Client: The target is a Knr4/Smi1-like domain-containing protein from Bacillales.

Target sequence: MITKELIIDFINKHANPHDFTGGINEEKIKKIEEDLQTSLPESYKWFLRNYGSGGSFGVEILGHGLVSPEVVEFTKDYRELYNLPNHIVVVVEVDAFAYCLDTQKMDDGECPVVTWVYQSGYDHQKASNFLEFLWEYLNQAKEDWYEEE

Starting minibinder sequence: SEEEELRALISSNQHFLRIYLLKIKHAKAKAEKKNGADDLDGIKASLSEALSDEELELFNELVEKYAEGKKIDVPDMFRFNKLREKVVEAMR

In silico complex, binder last:
Amino acid sequence: MITKELIIDFINKHANPHDFTGGINEEKIKKIEEDLQTSLPESYKWFLRNYGSGGSFGVEILGHGLVSPEVVEFTKDYRELYNLPNHIVVVVEVDAFAYCLDTQKMDDGECPVVTWVYQSGYDHQKASNFLEFLWEYLNQAKEDWYEEE
Amino acid sequence: SEEEELRALISSNQHFLRIYLLKIKHAKAKAEKKNGADDLDGIKASLSEALSDEELELFNELVEKYAEGKKIDVPDMFRFNKLREKVVEAMR
């Protein structure tokens, strides 16, 4: 089971200053949920509180940056461009697809992370919850980073 | 320390560049569908209000260099950081 402490230790060990934009308060988190018109899983809200947005090793977890809530902006862009359902929240964008929270499948305050292919839609489940996704994604990014040395 | 400051500067620049390029990608996709033509104009207007013509030229040059996967050297990272700070402050 992936814990918050495991993620905290990983980030403390590997992150450069400003790899993450910095945590946001509950008022901003509530505003994000209101603007997205869906509830977020507790693990992703924890990420927003403590890190805001960003990542190490060249990756970018969408959240709330220094100026604006990119998770809201990019999710709404996907709704406009690709008919993304309102219960799907974009948390990472990669060249050919996005990783998203499927908030329709909320269970005990957590939901799966799924792959959304731009024009095809839902592809498959990537992780059972956001902490598992974050751990796997950051570790993969670290491996890729050092292989390209 | 100076090393920590350099790493922080580089991380801030790269985060900004990644998000900026994604915003541009979305704005272009919207323009192709003729649904979000104003997004590109809005981005250009905001940059023009934050940066002088000379600063905007350098900003766009370095964005393009990053998008092409070319290395931005340390002096240019310092130059870009100044531009990024102006843009971020104007957006607050």

Consultant: All structures and effects on binding here are computational judgments of a modelled interface, not measurements.

Client: The first trial puts p.Phe78Arg and p.Val88Leu into the binder. What happens?

Consultant: Predicted binding is essentially unchanged, so the starting design remains the current lead. Both positions lie in the binder's fourth helix, and 78 has no consistent target contact with either side chain. Val88 only grazes the target's Leu66 and Val67, while the longer leucine rests against Val67. Elsewhere, binder Lys25 stops packing against target Tyr118.

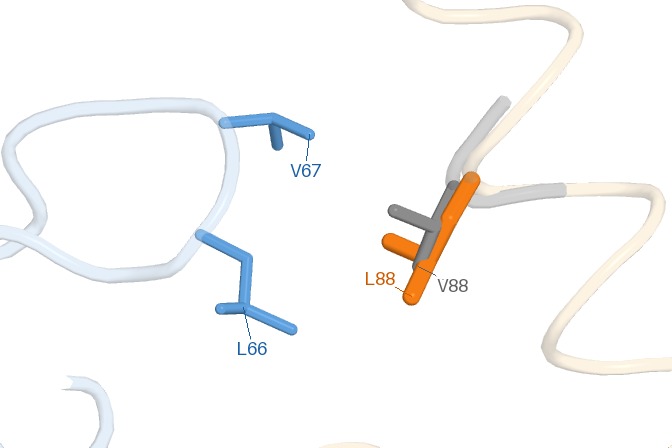
The p.Val88Leu site beside target Leu66 and Val67, with the old side chain gray, the new one orange and target residues blue. These views use one predicted model apiece and draw its polar contacts as dashes; the text goes by what most predictions agree on, which may be fewer bonds.

Client: What about p.Ala8Leu with p.Lys30Gln?

Consultant: The pair is predicted to destabilize the complex severely, leaving no reliable binding pose. Both sit in the binder's first helix. Ala8 fits against the target's Pro17 and His18, while Lys30 lies along its Leu81 and forms salt bridges with Asp77 and Glu80. Leucine adds bulk and glutamine removes a complementary charge, so either could be responsible.

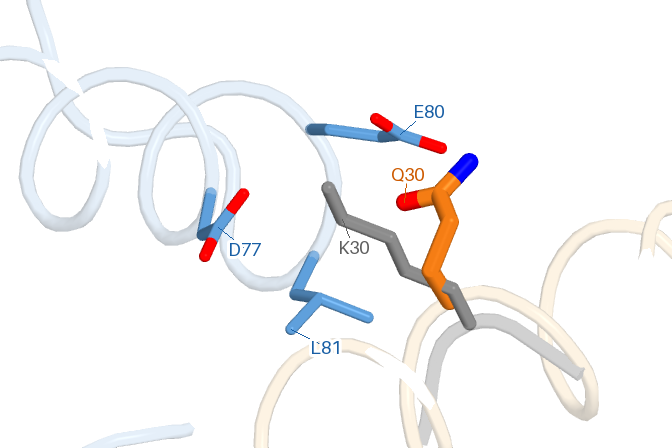
The p.Lys30Gln variant laid onto the earlier design's pose, near target Asp77, Glu80 and Leu81.

Client: And p.Arg7Lys with p.Ala37Gly?

Consultant: This is a better predicted binder, and it becomes the current lead with both mutations. In the first helix, Arg7 touches and hydrogen-bonds to the target's Asn16. Lysine gives up that bond but lies against both Asn16 and Pro17, so its flexible chain may suit this loop. Position 37, in the second helix, makes no lasting target contact before or after, though glycine could still contribute through the binder's shape.

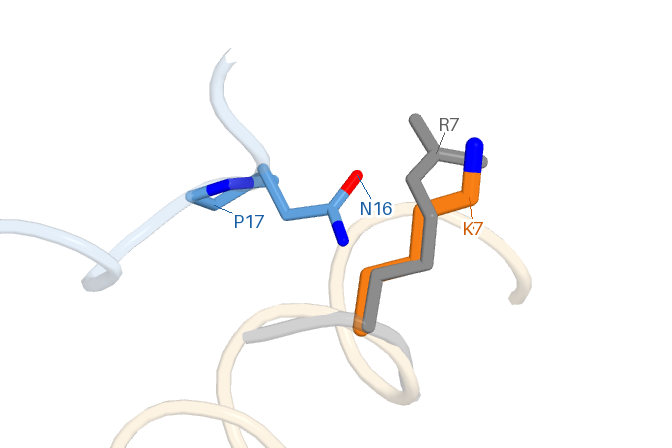
The p.Arg7Lys site with target Asn16 and Pro17.

Client: How do p.Ala8Gly and p.Lys33Met fare?

Consultant: They are predicted to weaken binding. Without alanine's methyl group, position 8 hardly reaches the target's Pro17 and His18, and glycine also tends to loosen helices. Lys33, late in the first helix, touches target Leu81 and hydrogen-bonds to its backbone. Methionine lies against Glu80 and Leu81 but cannot donate that bond. Binder Ser12 also loses its hydrogen bond to His18, so both ends of the helix give something up.

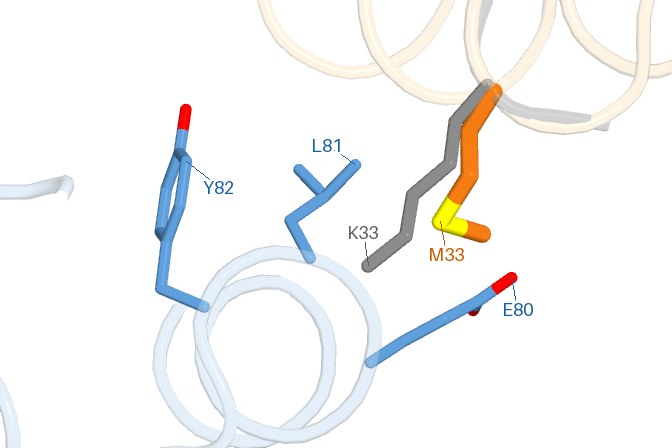
The p.Lys33Met site with target Glu80, Leu81 and Tyr82.

Client: What do p.Lys25Leu and p.Lys33Ala do?

Consultant: The variant is a far poorer predicted binder, with no dependable pose. In the current lead, Lys25 in the first helix forms a salt bridge with the target's Glu93 and a hydrogen bond with its Tyr118. Leucine can supply neither, and alanine at 33 cannot bond to the target's Leu81 backbone. Losing these polar anchors is a plausible cause, but their shares cannot be separated.

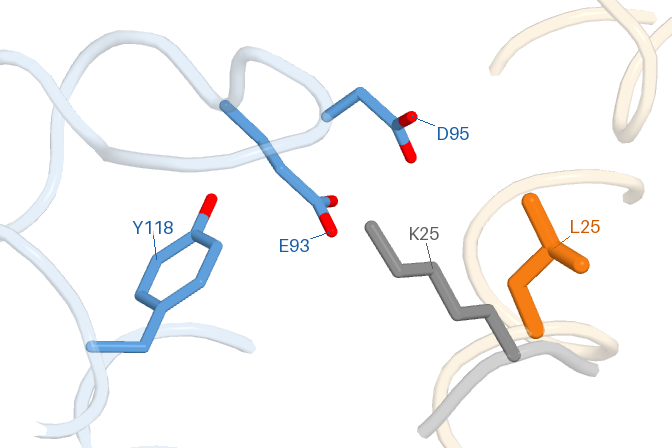
The p.Lys25Leu site with target Glu93, Asp95 and Tyr118.

Client: Suppose the mutations are p.Glu4Ala and p.Ala29Ser?

Consultant: That design is predicted to bind more weakly. The contacts at these first-helix positions offer little explanation: residue 4 still just brushes the target's Pro17, and residue 29 still rests on its Leu81. Elsewhere, binder His26 gains contact with target Tyr78, while binder Ser12 loses its bond to target His18. Serine's polar hydroxyl may suit a leucine neighbour less well than alanine does.

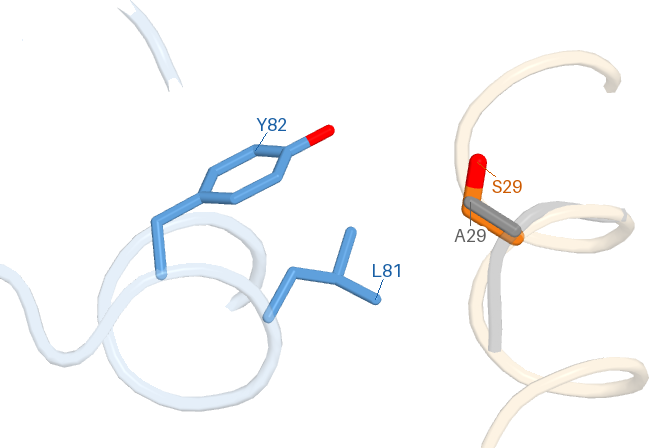
The p.Ala29Ser site with target Leu81 and Tyr82.

Client: How about p.Lys25Leu together with p.His26Tyr?

Consultant: These are predicted to diminish binding drastically, and the binder has no convincing placement. Its His26 nestles against the target's Phe74, Asp77 and Glu93, hydrogen-bonding to both acids. Tyrosine is longer and probably cannot reproduce that geometry. Leucine at 25 again removes the salt bridge to Glu93. Both Leu25 variants fare badly, but each carries another mutation that could matter.

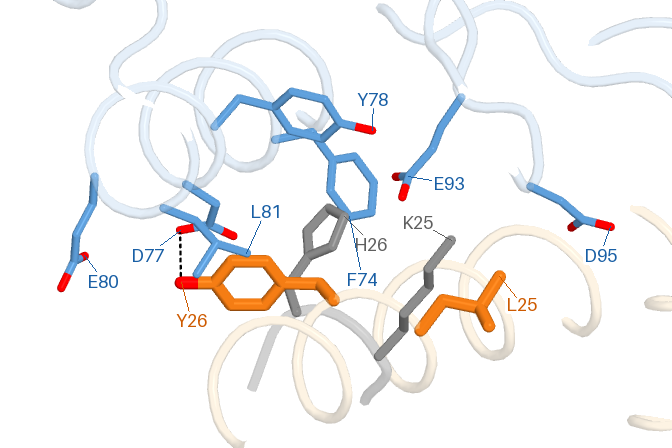
The p.His26Tyr and p.Lys25Leu sites with target Phe74, Asp77, Tyr78, Glu80, Leu81, Glu93 and Asp95.

Client: What comes of p.Lys30Thr with p.Met91Leu?

Consultant: The combination is predicted to destabilize the complex greatly, and no trustworthy pose emerges. Threonine is short, uncharged and less suited to helices, so it is unlikely to replace Lys30 across the target's Asp77, Glu80 and Leu81. Met91, in the fourth helix, rests on target Val67, and leucine keeps its hydrophobic character. The lost lysine is the likelier cause, though this trial cannot establish that.

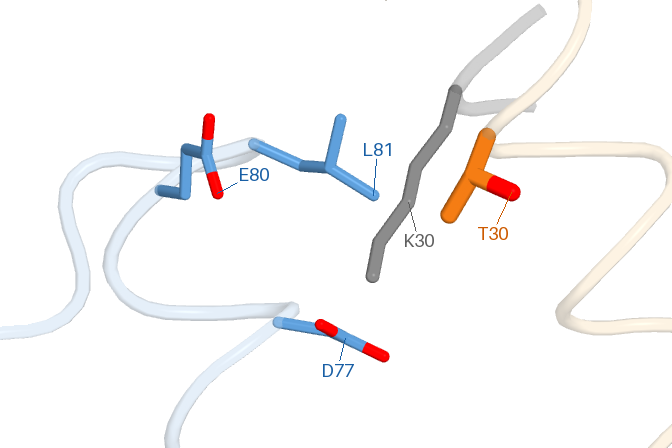
The p.Lys30Thr site with target Asp77, Glu80 and Leu81.

Client: And p.Arg18Glu with p.Lys23Trp?

Consultant: The result is predicted to bind much more weakly, again without a credible pose. Both mutations remove salt bridges from the first helix. Binder Arg18 pairs with target Glu60 and bonds to the Gly58 backbone, so glutamate there would face a like charge. Binder Lys23 pairs with target Glu73 and leans on Phe74. Tryptophan might still meet that ring, but it is bulky and uncharged.

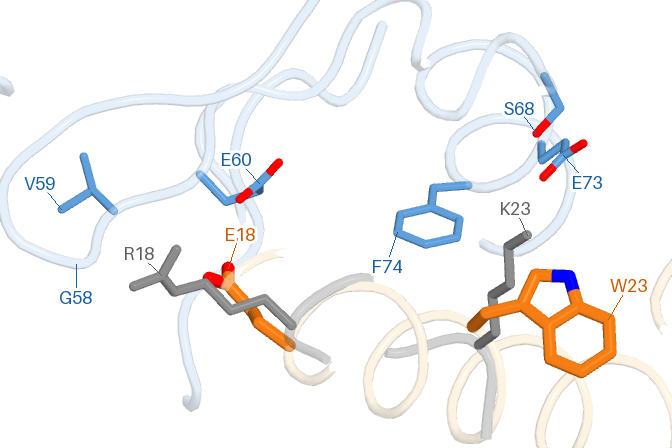
The p.Arg18Glu and p.Lys23Trp variant laid onto the earlier design's pose, near target Gly58, Val59, Glu60, Ser68, Glu73 and Phe74.

Client: What is the effect of p.Ala8Leu with p.Leu22Ser?

Consultant: It is a poorer predicted binder. Leu8 touches the target's His18 but not Pro17. Midway along the same helix, Leu22 packs against target Phe74 and Glu93; serine still touches the ring and hydrogen-bonds to Glu93, but offers less hydrophobic surface. Packing also disappears between binder Lys7, Lys23 and His26 and target Asn16, Phe74 and Glu93, respectively. A pose survives with Leu8 here, which points toward Gln30 as the bigger problem in their earlier pairing.

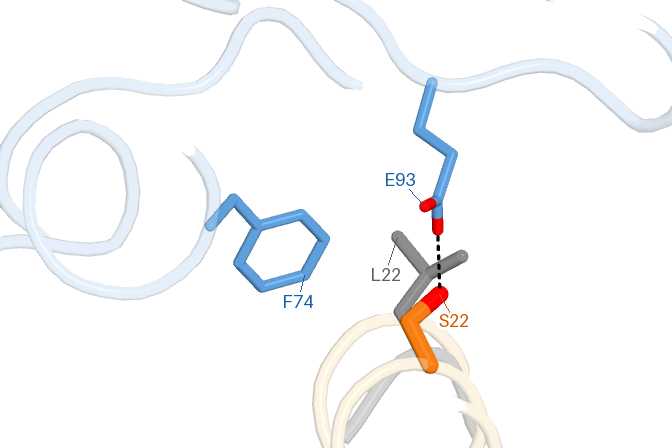
The p.Leu22Ser site with target Phe74 and Glu93.

Client: What about p.Lys33Arg and p.Lys34Arg?

Consultant: They are predicted to weaken binding, which the contacts do not explain. Arg33 keeps lysine's packing and backbone hydrogen bond at target Leu81. In the following loop, where Lys34 has no regular target contact, arginine gains a salt bridge with target Glu80. Binder Asp39 also moves clear of the like-charged target Asp77. Attractive new contacts do not guarantee a better prediction.

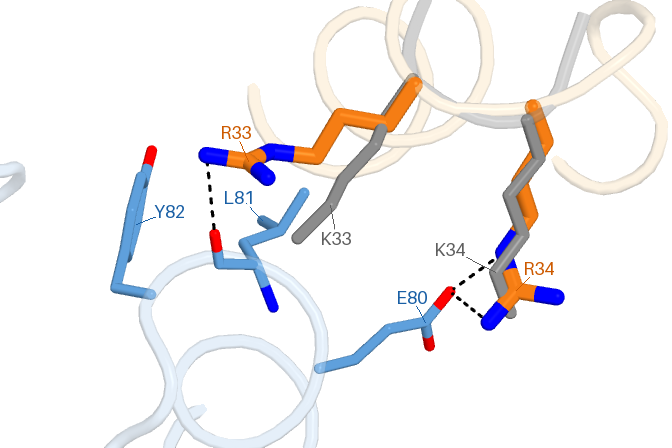
The p.Lys33Arg and p.Lys34Arg sites with target Glu80, Leu81 and Tyr82.

Client: How does p.Lys7Arg do alongside p.Lys33Glu?

Consultant: This pair is predicted to diminish binding sharply. The restored Arg7 touches the target's Asn16 but loses Pro17. Glu33 scarcely meets target Leu81, cannot donate a hydrogen bond to its backbone, and may be repelled by nearby Glu80. Although binder His26 gains target Tyr78, binder Ser12 and Lys25 lose their bonds to target His18 and Tyr118, and binder Ile19 leaves target Phe74. The disturbance runs along the helix.

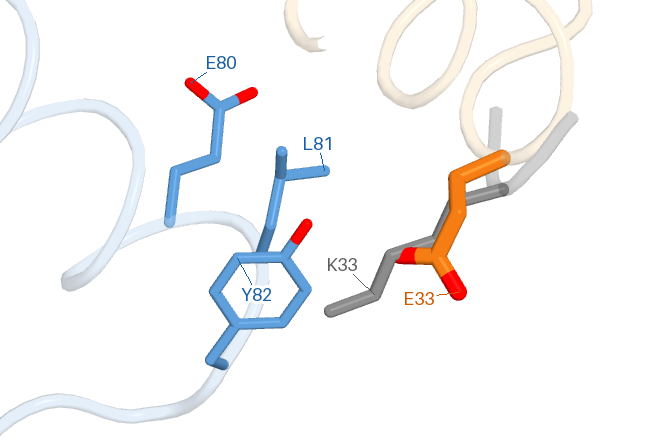
The p.Lys33Glu site with target Glu80, Leu81 and Tyr82.

Client: And p.Ser12Thr with p.Met91Leu?

Consultant: Together they are predicted to strengthen binding, and both carry forward in the current lead. Thr12 keeps the hydrogen bond to target His18 while adding a methyl group. Leu91 meets target Val67 more lightly than methionine does, but binder His15 and Phe16 now settle against target Leu66 and Val67, respectively. Closer seating of the first helix may explain the gain, without singling out either mutation. Leu91 is evidently tolerated, which casts more suspicion on Thr30 in their earlier pairing.

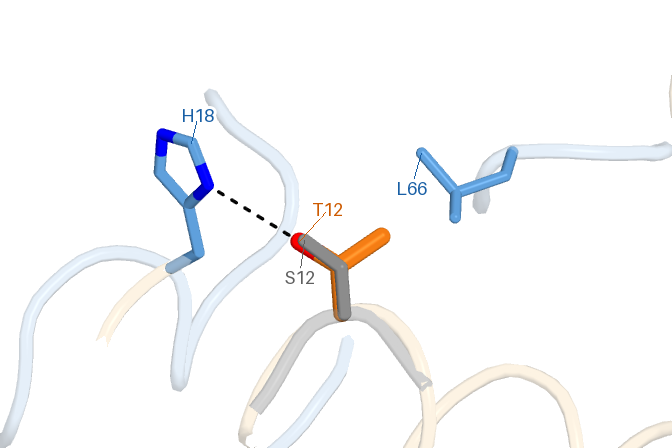
The p.Ser12Thr site with target His18 and Leu66.

Client: What happens with p.Leu9Ile and p.Leu91His?

Consultant: The design is predicted to bind far more weakly. Position 9, in the first helix, has no persistent target contact with either side chain, so any effect there is probably internal. His91 makes fuller contact with target Val67 than leucine does, but binder Val88 loses its own contact there. A polar ring may suit that hydrophobic spot poorly. Binder Asp39 moves away from target Asp77, yet that apparent relief does not rescue the prediction.

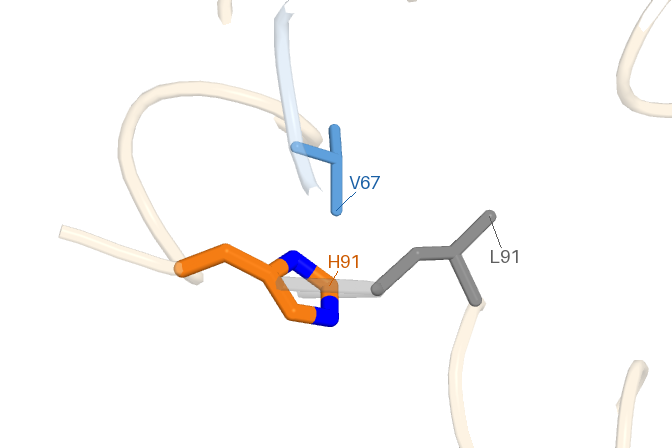
The p.Leu91His site near target Val67, with the old binder laid onto the new pose.

Client: What about p.Asn81Asp with p.Arg92Gln?

Consultant: Predicted binding stays about level, and the current lead is retained. Binder position 81, in the fourth helix, stays out of steady contact with the target. At the binder's tail, Arg92 hydrogen-bonds to the target's Leu66 backbone and rests on Val67. Glutamine keeps the bond, while both it and binder Val88 lose the Val67 packing. A positive charge at 92 therefore seems dispensable.

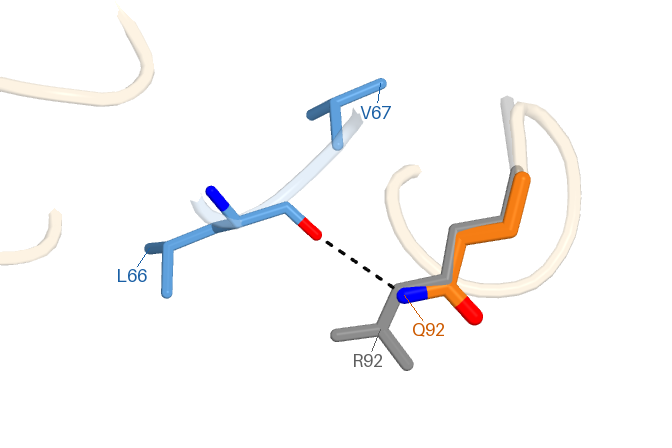
The p.Arg92Gln site with target Leu66 and Val67.

Client: How do p.Lys23Arg and p.Leu91His compare?

Consultant: They make a poorer predicted binder. Arg23 preserves the salt bridge to target Glu73 and the contact with Phe74, and adds a hydrogen bond to Ser68. Binder His15 gains a bond to target Glu70, and binder His26 reaches target Tyr78. However, His91 has no stable target contact, and binder His15 and Phe16 lift off target Leu66 and Val67. That lost packing may outweigh the gains.

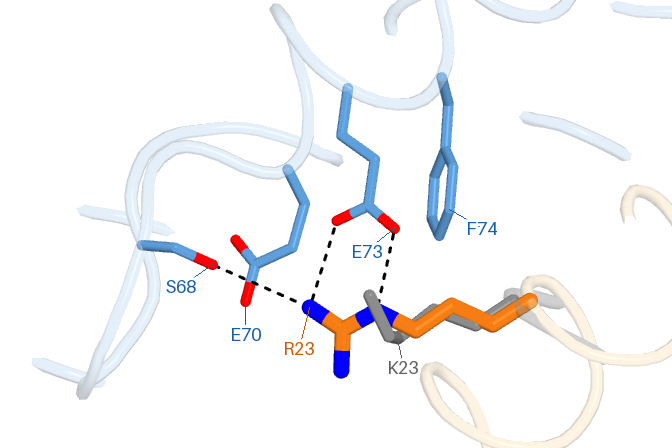
The p.Lys23Arg site with target Ser68, Glu70, Glu73 and Phe74.

Client: And p.Lys23Arg with p.Lys30Glu?

Consultant: They are predicted to destabilize the complex profoundly, leaving the pose uncertain. Arg23 can keep lysine's contacts, as the previous trial shows, so suspicion falls on Glu30. It would put a negative charge where lysine bridges the target's Asp77 and Glu80. Variants with glutamine, threonine or glutamate here all lose a reliable pose, consistent with a need for positive charge.

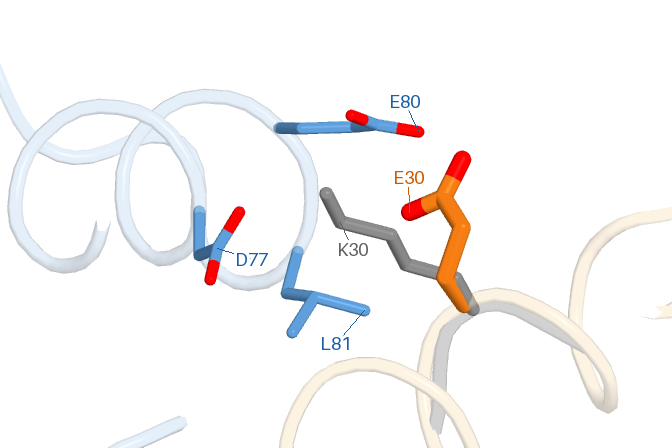
The p.Lys30Glu variant laid onto the earlier design's pose, near target Asp77, Glu80 and Leu81.

Client: What do p.Phe78Tyr and p.Leu91His give?

Consultant: They are predicted to weaken binding greatly. Binder position 78 still has no sustained target contact. His91 again rests on target Val67 as binder Val88 loses it, and binder Asp39 again leaves target Asp77. Binder Lys7 also slips off target Pro17. Every His91 variant falls behind, whatever its partner mutation, which suggests histidine is a poor fit here.

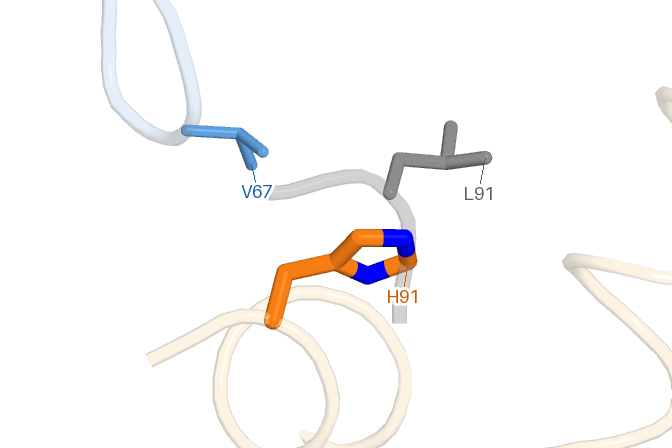
The p.Leu91His site in the variant with p.Phe78Tyr, near target Val67, with the old binder laid onto the new pose.

Client: Which design is best overall?

Consultant: The one carrying p.Arg7Lys, p.Ser12Thr, p.Ala37Gly and p.Met91Leu. It is predicted to bind far more tightly than the starting design, with a confidently modelled interface.

Final sequence: SEEEELKALISTNQHFLRIYLLKIKHAKAKAEKKNGGDDLDGIKASLSEALSDEELELFNELVEKYAEGKKIDVPDMFRFNKLREKVVEALR

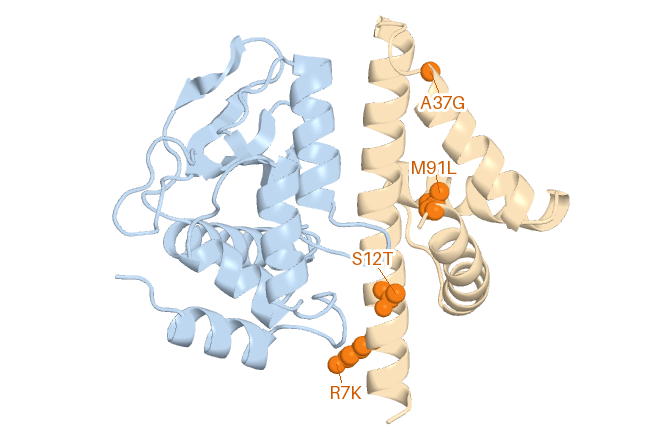
The whole final complex, with the target pale blue, the binder pale orange and side chains that differ from the start as orange spheres.

Client: So what does this target want from a binder?

Consultant: The predictions favor a long helix that lays positive side chains along an acidic surface. Binder Arg18 meets target Glu60, Lys23 meets Glu73, Lys25 meets Glu93, and Lys30 meets Asp77 and Glu80, where the evidence is strongest. Binder His26 hydrogen-bonds to target Asp77 and Glu93, while Lys33 reaches the target backbone around Leu81.

Between those charges, they favor hydrophobic packing: binder Ile19 and Leu22 on target Phe74, and a small Ala29 on target Leu81. Against the target loop from Asn16 to Asp19, the favored binder set is Lys7, Ala8 and the hydroxyl-bearing Ser11 and Thr12. Binder His15, Phe16 and Val88 cover target Leu66 and Val67, with leucine nearby at 91 and a hydrogen-bond donor at 92.

The predictions argue against removing or reversing the binder's charges at 18, 23, 25, 30 and 33, resizing Ala8, shrinking Leu22, enlarging His26 or placing histidine at 91. Because the mutations come in pairs, these individual preferences remain inferences.